# Editing a minibinder against the kinase MAP3K4

An aspartate on a helix marks this site on mitogen-activated protein kinase kinase kinase 4 (MAP3K4). An arginine and a histidine-bearing loop lie to one side of it, and a stretch of valines, leucines and methionine lies to the other. An 81-residue minibinder lays two helices across this surface.

Target sequence: MLLFLVAYMAPEVFTRNMTEGHGRAADIWSVGCVVVEMASGERPWHQYDSNYQIMFKVGMGQSPDPPDDMIDEGLDFLELCFKHDPKDRATARELLTHNFVKVGDDLM

Starting binder: DDEELQRLVAEVILRSAKEAVEEFKRLQEKNGGGSEEERREDMKERLRELLEMIEELRELQDEIVELIEEEDGGEDEEDDQ

Here is the predicted structure of the unmutated complex.
């Protein structure tokens, strides 16, 4: 397990289910973590210094906090990324059509 | 095997996600912050690039698994006497 990347890992990565832990849904959780860090400037889970604290919080169904000033479309995007059950998460193809990542036309 | 490839692909994607964030931060520092609209558009562009790369890598993974399964479908010859 890559300790420096634990902050980006989905809850199922920490189980022994290899198929579930390394699949497309885990990628989507990591995308949500990217959004949190890009928007806030802070690492996901920046309040915790221990990978075990992060693993515990994620395992209990928590997700990284969005910044206070995130627009509603961003919050919806993050909700689709941070479903605890990987079967409930959006796919990359679905997210590519999400209003949060559409360029130009959504701003008009 | 499939599980090893899947884990390798997942690791590449995690590293790429972190690199996307670091590149975004470097661009924001270099541009002096820019306008809020420019920053948001840069973020959207980086997100789209990451999502497209993820899709491409996972599709490639599926193709490789199919090829491996075809090679493992090789068989001992049956003796038809």
């Amino acid at each position: 397990m890559l300790l420096f990347l634990v902050a980006y890992m989905a809850p199922e990565v920490f189980t022994r289910n290899m198929t579930e832990g390394h699949g497309r849904a885990a990628d989507i959780w990591s995308v949500g973590c990217v959004v949190v860090e890009m928007a806030s400037g802070e690492r996901p889970w920046h309040q915790y210094d221990s990978n075990y604290q992060i693993m515990f919080k994620v395992g209990m169904g928590q997700s990284p906090d969005p910044p206070d000033d995130m627009i509603d479309e961003g919050l919806d995007f993050l909700e689709l990324c941070f479903k605890h059950d990987p079967k409930d998460r959006a796919t990359a193809r679905e997210l590519l059509t999400h209003n949060f990542v559409k360029v130009g036309d959504d701003l008009m | 095997d499939d599980e090893e490839l899947q884990r390798l692909v997942a690791e590449v994607i995690l590293r790429s996600a972190k690199e996307a964030v670091e590149e975004f931060k470097r661009l924001q520092e270099k541009n002096g912050g820019g306008s809020e609209e420019e920053r948001r558009e840069d973020m959207k562009e980086r997100l789209r690039e990451l999502l497209e790369m993820i899709e491409e890598l996972r599709e490639l993974q599926d193709e490789i698994v199919e090829l491996i399964e075809e090679e493992d479908g090789g068989e001992d010859e049956e003796d038809d006497q």

All structures and outcomes here are computer predictions, and none has been measured. Each variant is built from the best design so far, called the reference, and compared with it. Edits always belong to the binder.

## 1. F24Y

F24Y leaves predicted affinity about where it was. On helix 1, either ring rests against target M38, so the added hydroxyl seems to contribute little. Nearby, binder V21 and R39 lose touch with M38 at no evident cost. The starting design remains the reference.

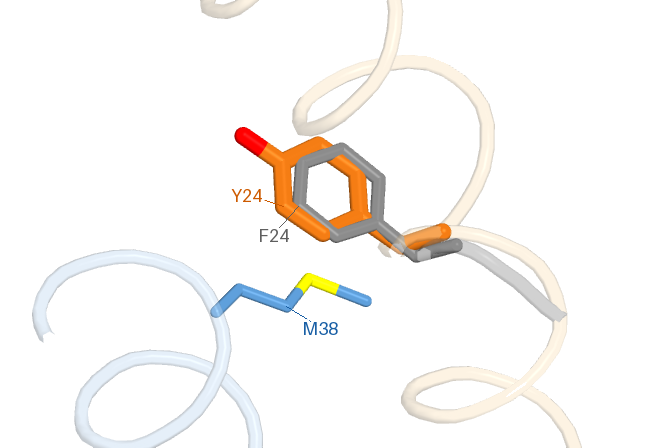
F24Y beside target M38, with the old side chain in gray, the new one in orange and target residues in blue. The close-ups each come from a single predicted structure, whose polar contacts are dashed; a bond that most other predictions lack is treated as absent in the text.

## 2. A10I

With A10I, the modelled interaction holds steady. Alanine on helix 1 touches target H22, and isoleucine reaches T19 as well. Binder L14, however, trades target Y8 and M9 for H22, so the extra bulk may simply redistribute the packing. The edit is dropped.

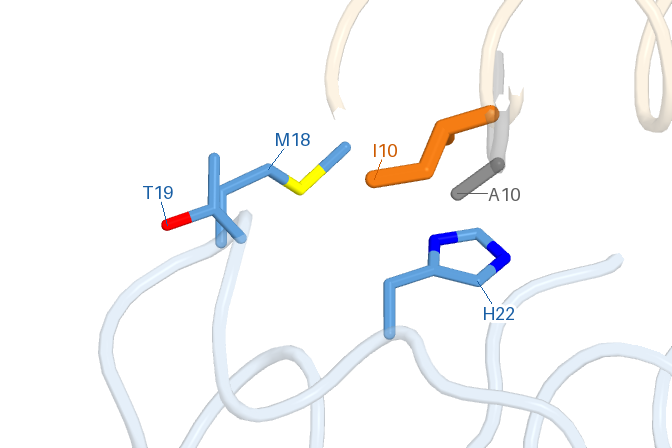
A10I with target M18, T19 and H22.

## 3. D62N

D62N makes no real difference in the prediction and is not kept. The helix 2 aspartate forms a salt bridge with target R24, which neutral asparagine only grazes. Binder E59 picks up a bridge to the same arginine, which may compensate.

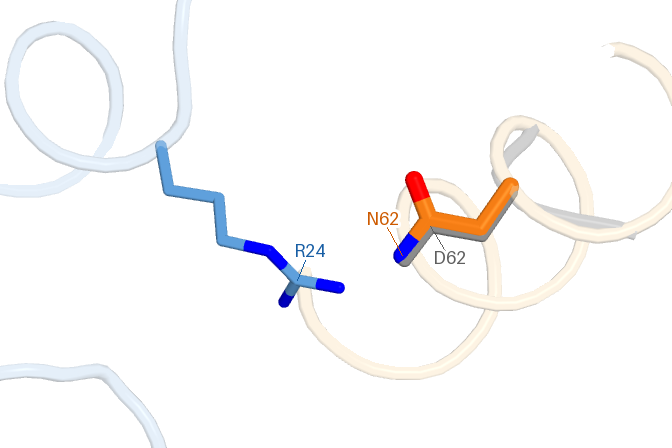
D62N next to target R24.

## 4. Q6L + R39M

Q6L + R39M comes out level with the reference, which stays. On helix 1, leucine replaces glutamine's hydrogen bonds to the backbone of target T19 and H22 with nonpolar contact. On helix 2, methionine gives up arginine's bond to the target M38 backbone and finds no lasting partner. These hydrogen bonds appear dispensable.

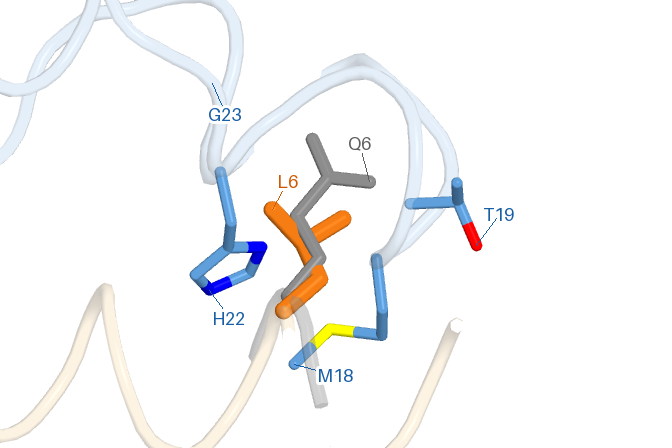
Q6L with target M18, T19, H22 and G23.

## 5. A17L

A17L is predicted to improve binding. Alanine on helix 1 hardly reaches target V34, whereas leucine settles against S30, V31 and V34. It probably fills a gap over the target helix, burying nonpolar surface. That seems to outweigh the contacts lost elsewhere, including binder L14 with target Y8 and binder K18 with target F4. This variant becomes the reference.

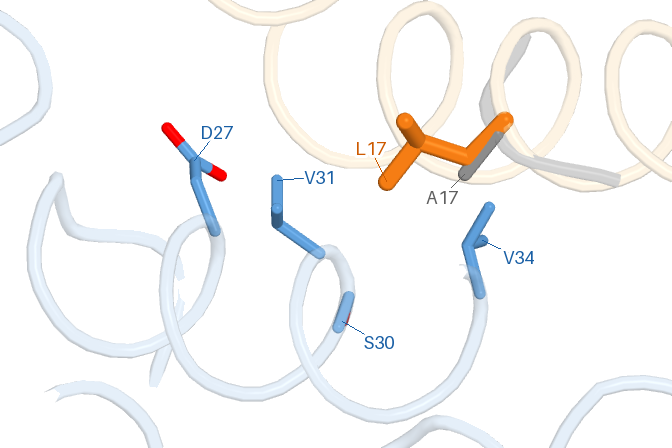
A17L over target D27, S30, V31 and V34.

## 6. E59D

Predicted affinity is essentially unchanged by E59D. The shorter acid on helix 2 retains the salt bridge to target R93 and adds one to R24, as does binder E55 nearby. Such bridges may be worth little when they compete with water. The reference keeps E59.

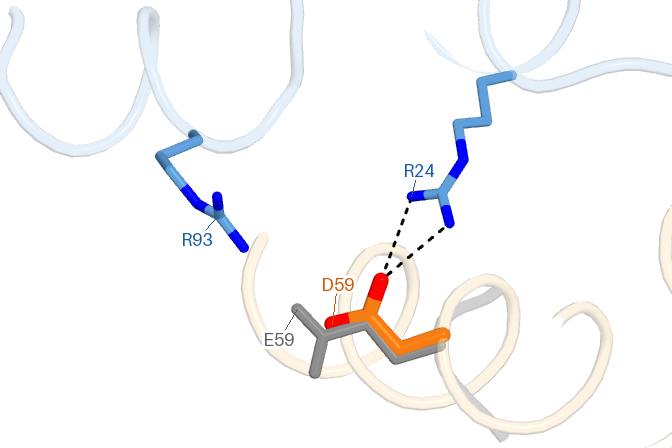
E59D with target R24 and R93.

## 7. L47Q + R48A

L47Q + R48A brings a large predicted loss and is discarded. In the reference, L47 on helix 2 nestles among target V35, F77, F100 and V101, while R48 hydrogen-bonds to the target L96 backbone. The variant cannot be placed reliably, so its contacts are unknown. A polar amide in that greasy patch is a plausible cause, but the effect of losing the arginine cannot be separated out.

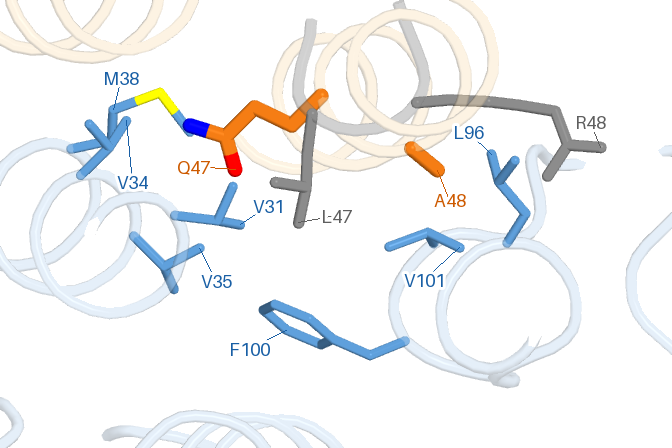
L47Q + R48A laid onto the reference's pose, with target V31, V34, V35, M38, L96, F100 and V101.

## 8. K44W + L50Y

The modelled interaction gets weaker with K44W + L50Y, both on helix 2. Lysine lies along target F100 and V101, while tryptophan keeps F100 and exchanges V101 for G104. Tyrosine reaches target V34 and M38, where leucine only brushed V34. Meanwhile binder V21 loses target M38 and binder M43 loses target F100, suggesting that one or both rings crowd their neighbors. Neither is retained.

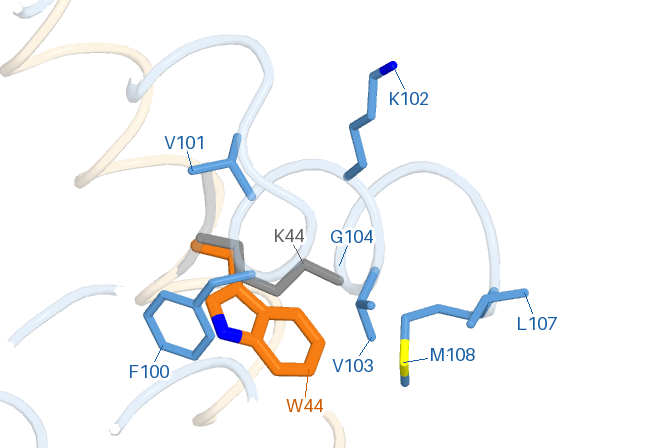
K44W beside the target segment from F100 to G104, with L107 and M108.

## 9. L14M + R58S

L14M + R58S falls far behind in the prediction. R58 on helix 2 forms a salt bridge with target D27, hydrogen-bonds to the backbone of H22 and G23, and lies against G23 and R24. Serine preserves only a contact with R24. On helix 1, methionine at 14 shifts from target M9 to Y8. Losing the arginine's network is the likelier cause, though the pair leaves that unproven. The reference stands.

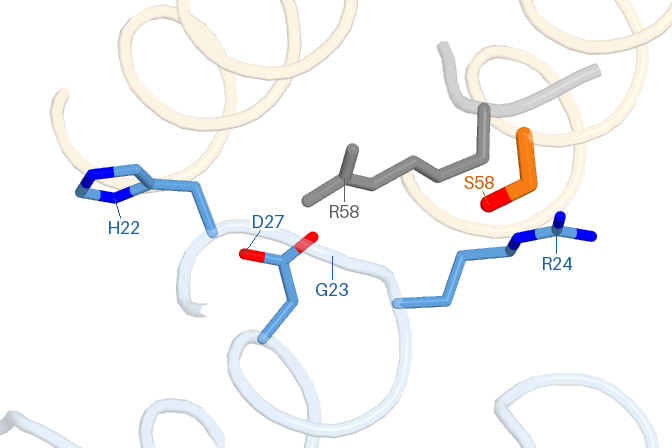
R58S with target H22, G23, R24 and D27.

## 10. F24M + L51F

Predicted affinity is lower with F24M + L51F, so both are left behind. Methionine at 24 maintains the contact with target M38. On helix 2, L51 sits among target V31, A92, L95 and L96, and phenylalanine adds F77. But binder L47 loses target V101 and binder E52 loses target L96. The ring may be too bulky for a pocket that leucine already fills, although F24M could share the blame.

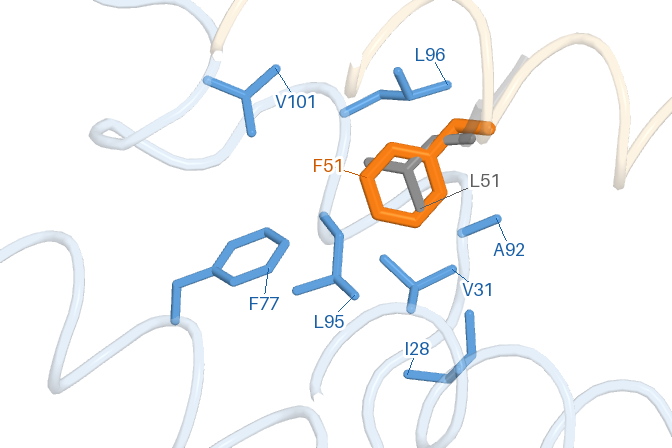
L51F among target I28, V31, F77, A92, L95, L96 and V101.

## 11. Q6M + L14V

Q6M + L14V is predicted to impair binding and is not adopted. Methionine at 6 touches target T19 in place of H22. Valine at 14 loses leucine's contact with target M9 and only skims L5 and S30. It may be too short, and its branching suits a helix less well, but neither edit is tested alone.

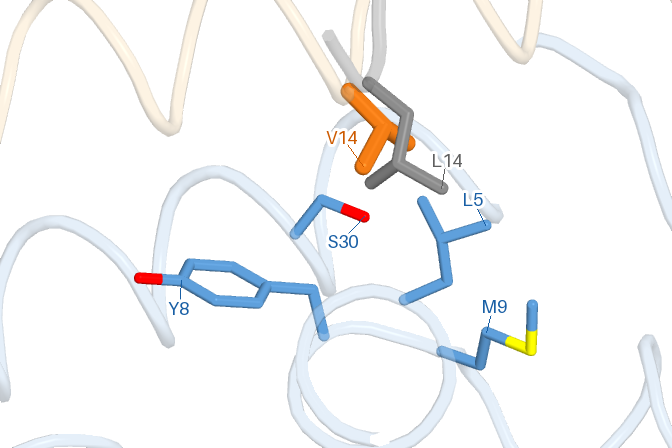
L14V near target L5, Y8, M9 and S30.

## 12. A10H + E22R

A10H + E22R yields neither a predicted gain nor a loss. Histidine keeps alanine's contact with target H22, reaches A26 and hydrogen-bonds to D27. Position 22, also on helix 1, has no stable partner as either glutamate or arginine. The contacts do not explain why the new bond brings no benefit. The reference is unchanged.

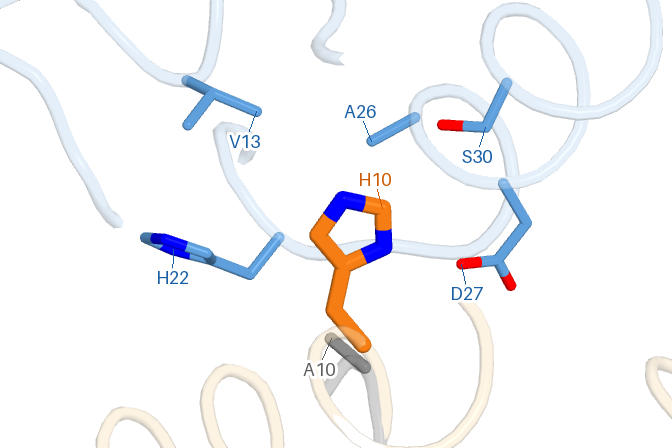
A10H with target V13, H22, A26, D27 and S30.

## 13. E11D + K44M

The modelled interaction stays much the same with E11D + K44M. Either acid at 11, on helix 1, touches target L2. Methionine at 44 remains against target F100 and swaps V101 for V103, which suggests that lysine's charge is not essential here. Neither edit is carried forward.

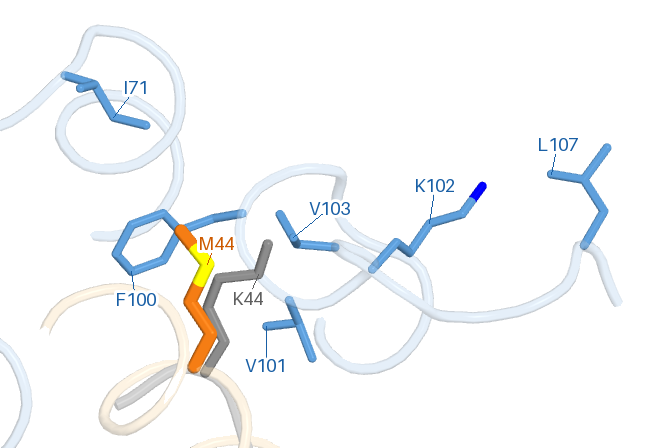
K44M with target I71, F100 to V103, and L107.

## 14. Q6R + K44A

Q6R + K44A comes out ahead in the prediction and becomes the reference. Arginine at 6 scarcely meets target H22, which glutamine lay against. Alanine at 44 keeps target V101 and lets go of F100. Both positions lose contact, so the interface offers no clear explanation. Alanine may help by stabilizing the helix or leaving its neighbors room, but the credit belongs to the pair.

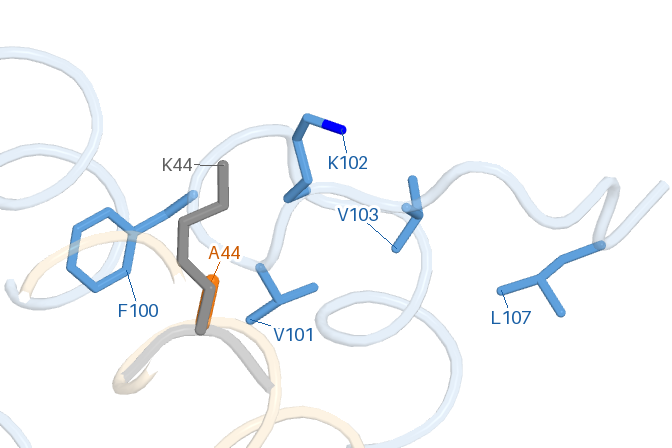
K44A beside target F100, V101, K102, V103 and L107.

## 15. I13R + E22N

Predicted affinity drops sharply with I13R + E22N. Isoleucine on helix 1 rests against target D27, and arginine adds a salt bridge to it. Asparagine at 22 removes a negative charge near target E37. Both look helpful, yet binder L17 loses target V31 and V34, and binder R58 now sits close to the like charge of target R24. A second arginine at D27 may disrupt the surrounding fit, though it is not tested alone. Both edits are dropped.

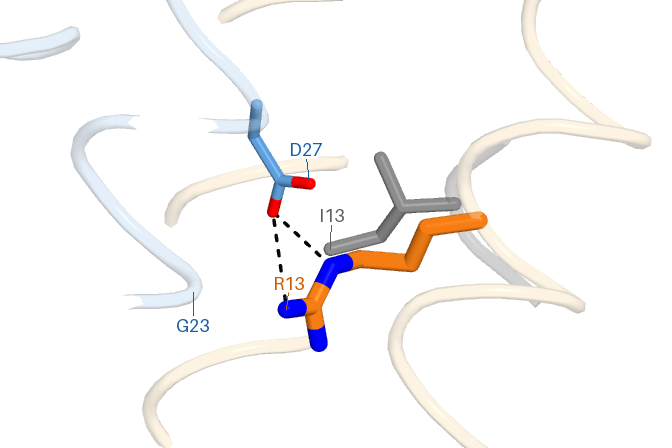
I13R near target G23 and D27.

## 16. A10N + L14F

A10N + L14F gives a predicted loss, and the reference stays. Asparagine at 10 does not sustain alanine's contact with target H22, and phenylalanine at 14 moves from target M9 to L5. Binder R7 also loses H22, while binder K18 loses target L5 and its hydrogen bond to Y8. Either edit could be unsettling this stretch of helix 1.

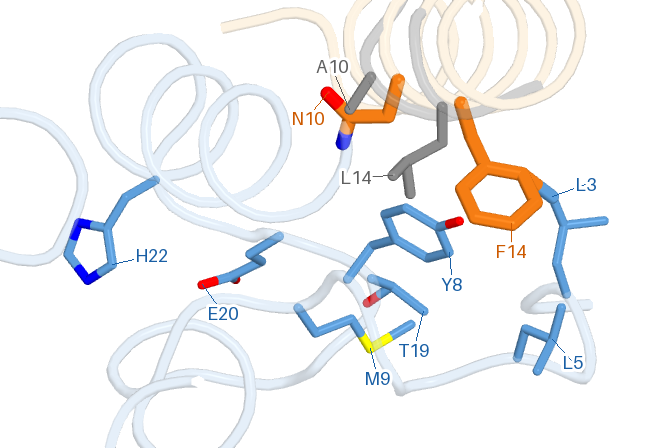
A10N + L14F with target L3, L5, Y8, M9, T19, E20 and H22.

## 17. L14F

L14F alone also makes the modelled interaction weaker, so it needs no help from A10N to do so. The ring reaches target L2, L5 and Y8 but leaves M9. Binder R7, L17 and K18 lose target H22, V31 and L5, respectively. Leucine's shape seems to fit best, consistent with the methionine and valine variants, and it stays.

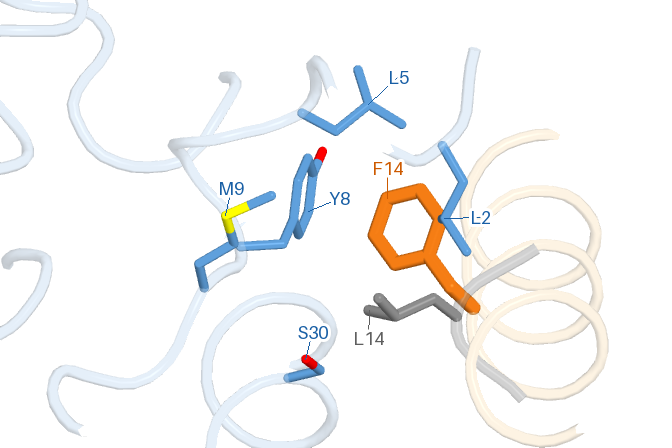
L14F among target L2, L5, Y8, M9 and S30.

## What this target wants

The best design carries Q6R + A17L + K44A and is predicted to bind more strongly than the start, with a confidently modelled interface.

Final binder: DDEELRRLVAEVILRSLKEAVEEFKRLQEKNGGGSEEERREDMAERLRELLEMIEELRELQDEIVELIEEEDGGEDEEDDQ

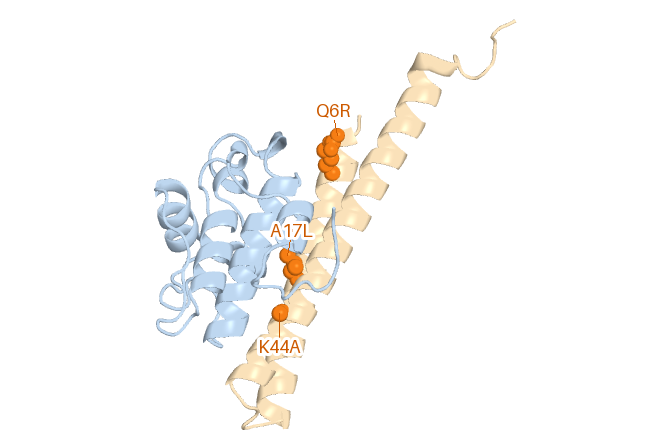
The final complex, with the target in pale blue, the binder in pale orange and the changed side chains as orange spheres.

The predictions favor a core of binder leucines. L17 covers target S30, V31 and V34, and is the only edit to give a predicted gain by itself. L14 meets target M9, L47 meets target V35, F100 and V101, and L51 lies among target V31, A92, L95 and L96. The evidence for 47 and 51 comes from paired edits.

Around target D27, the predictions favor arginine at binder position 58 and nonpolar isoleucine at 13, again on paired evidence. Binder acids at 55, 59 and 62 face target R93 and R24, though modest changes at 59 or 62 are tolerated. Positions 6, 10 and 44 accept several side chains, with R6 and A44 favored together.

The predictions argue against phenylalanine at 14 and, less directly, against large rings at 44, 50 and 51, a polar residue at 47, arginine at 13 or a short side chain at 58. Added contacts seem to count for little when they cost the neighboring residues their own.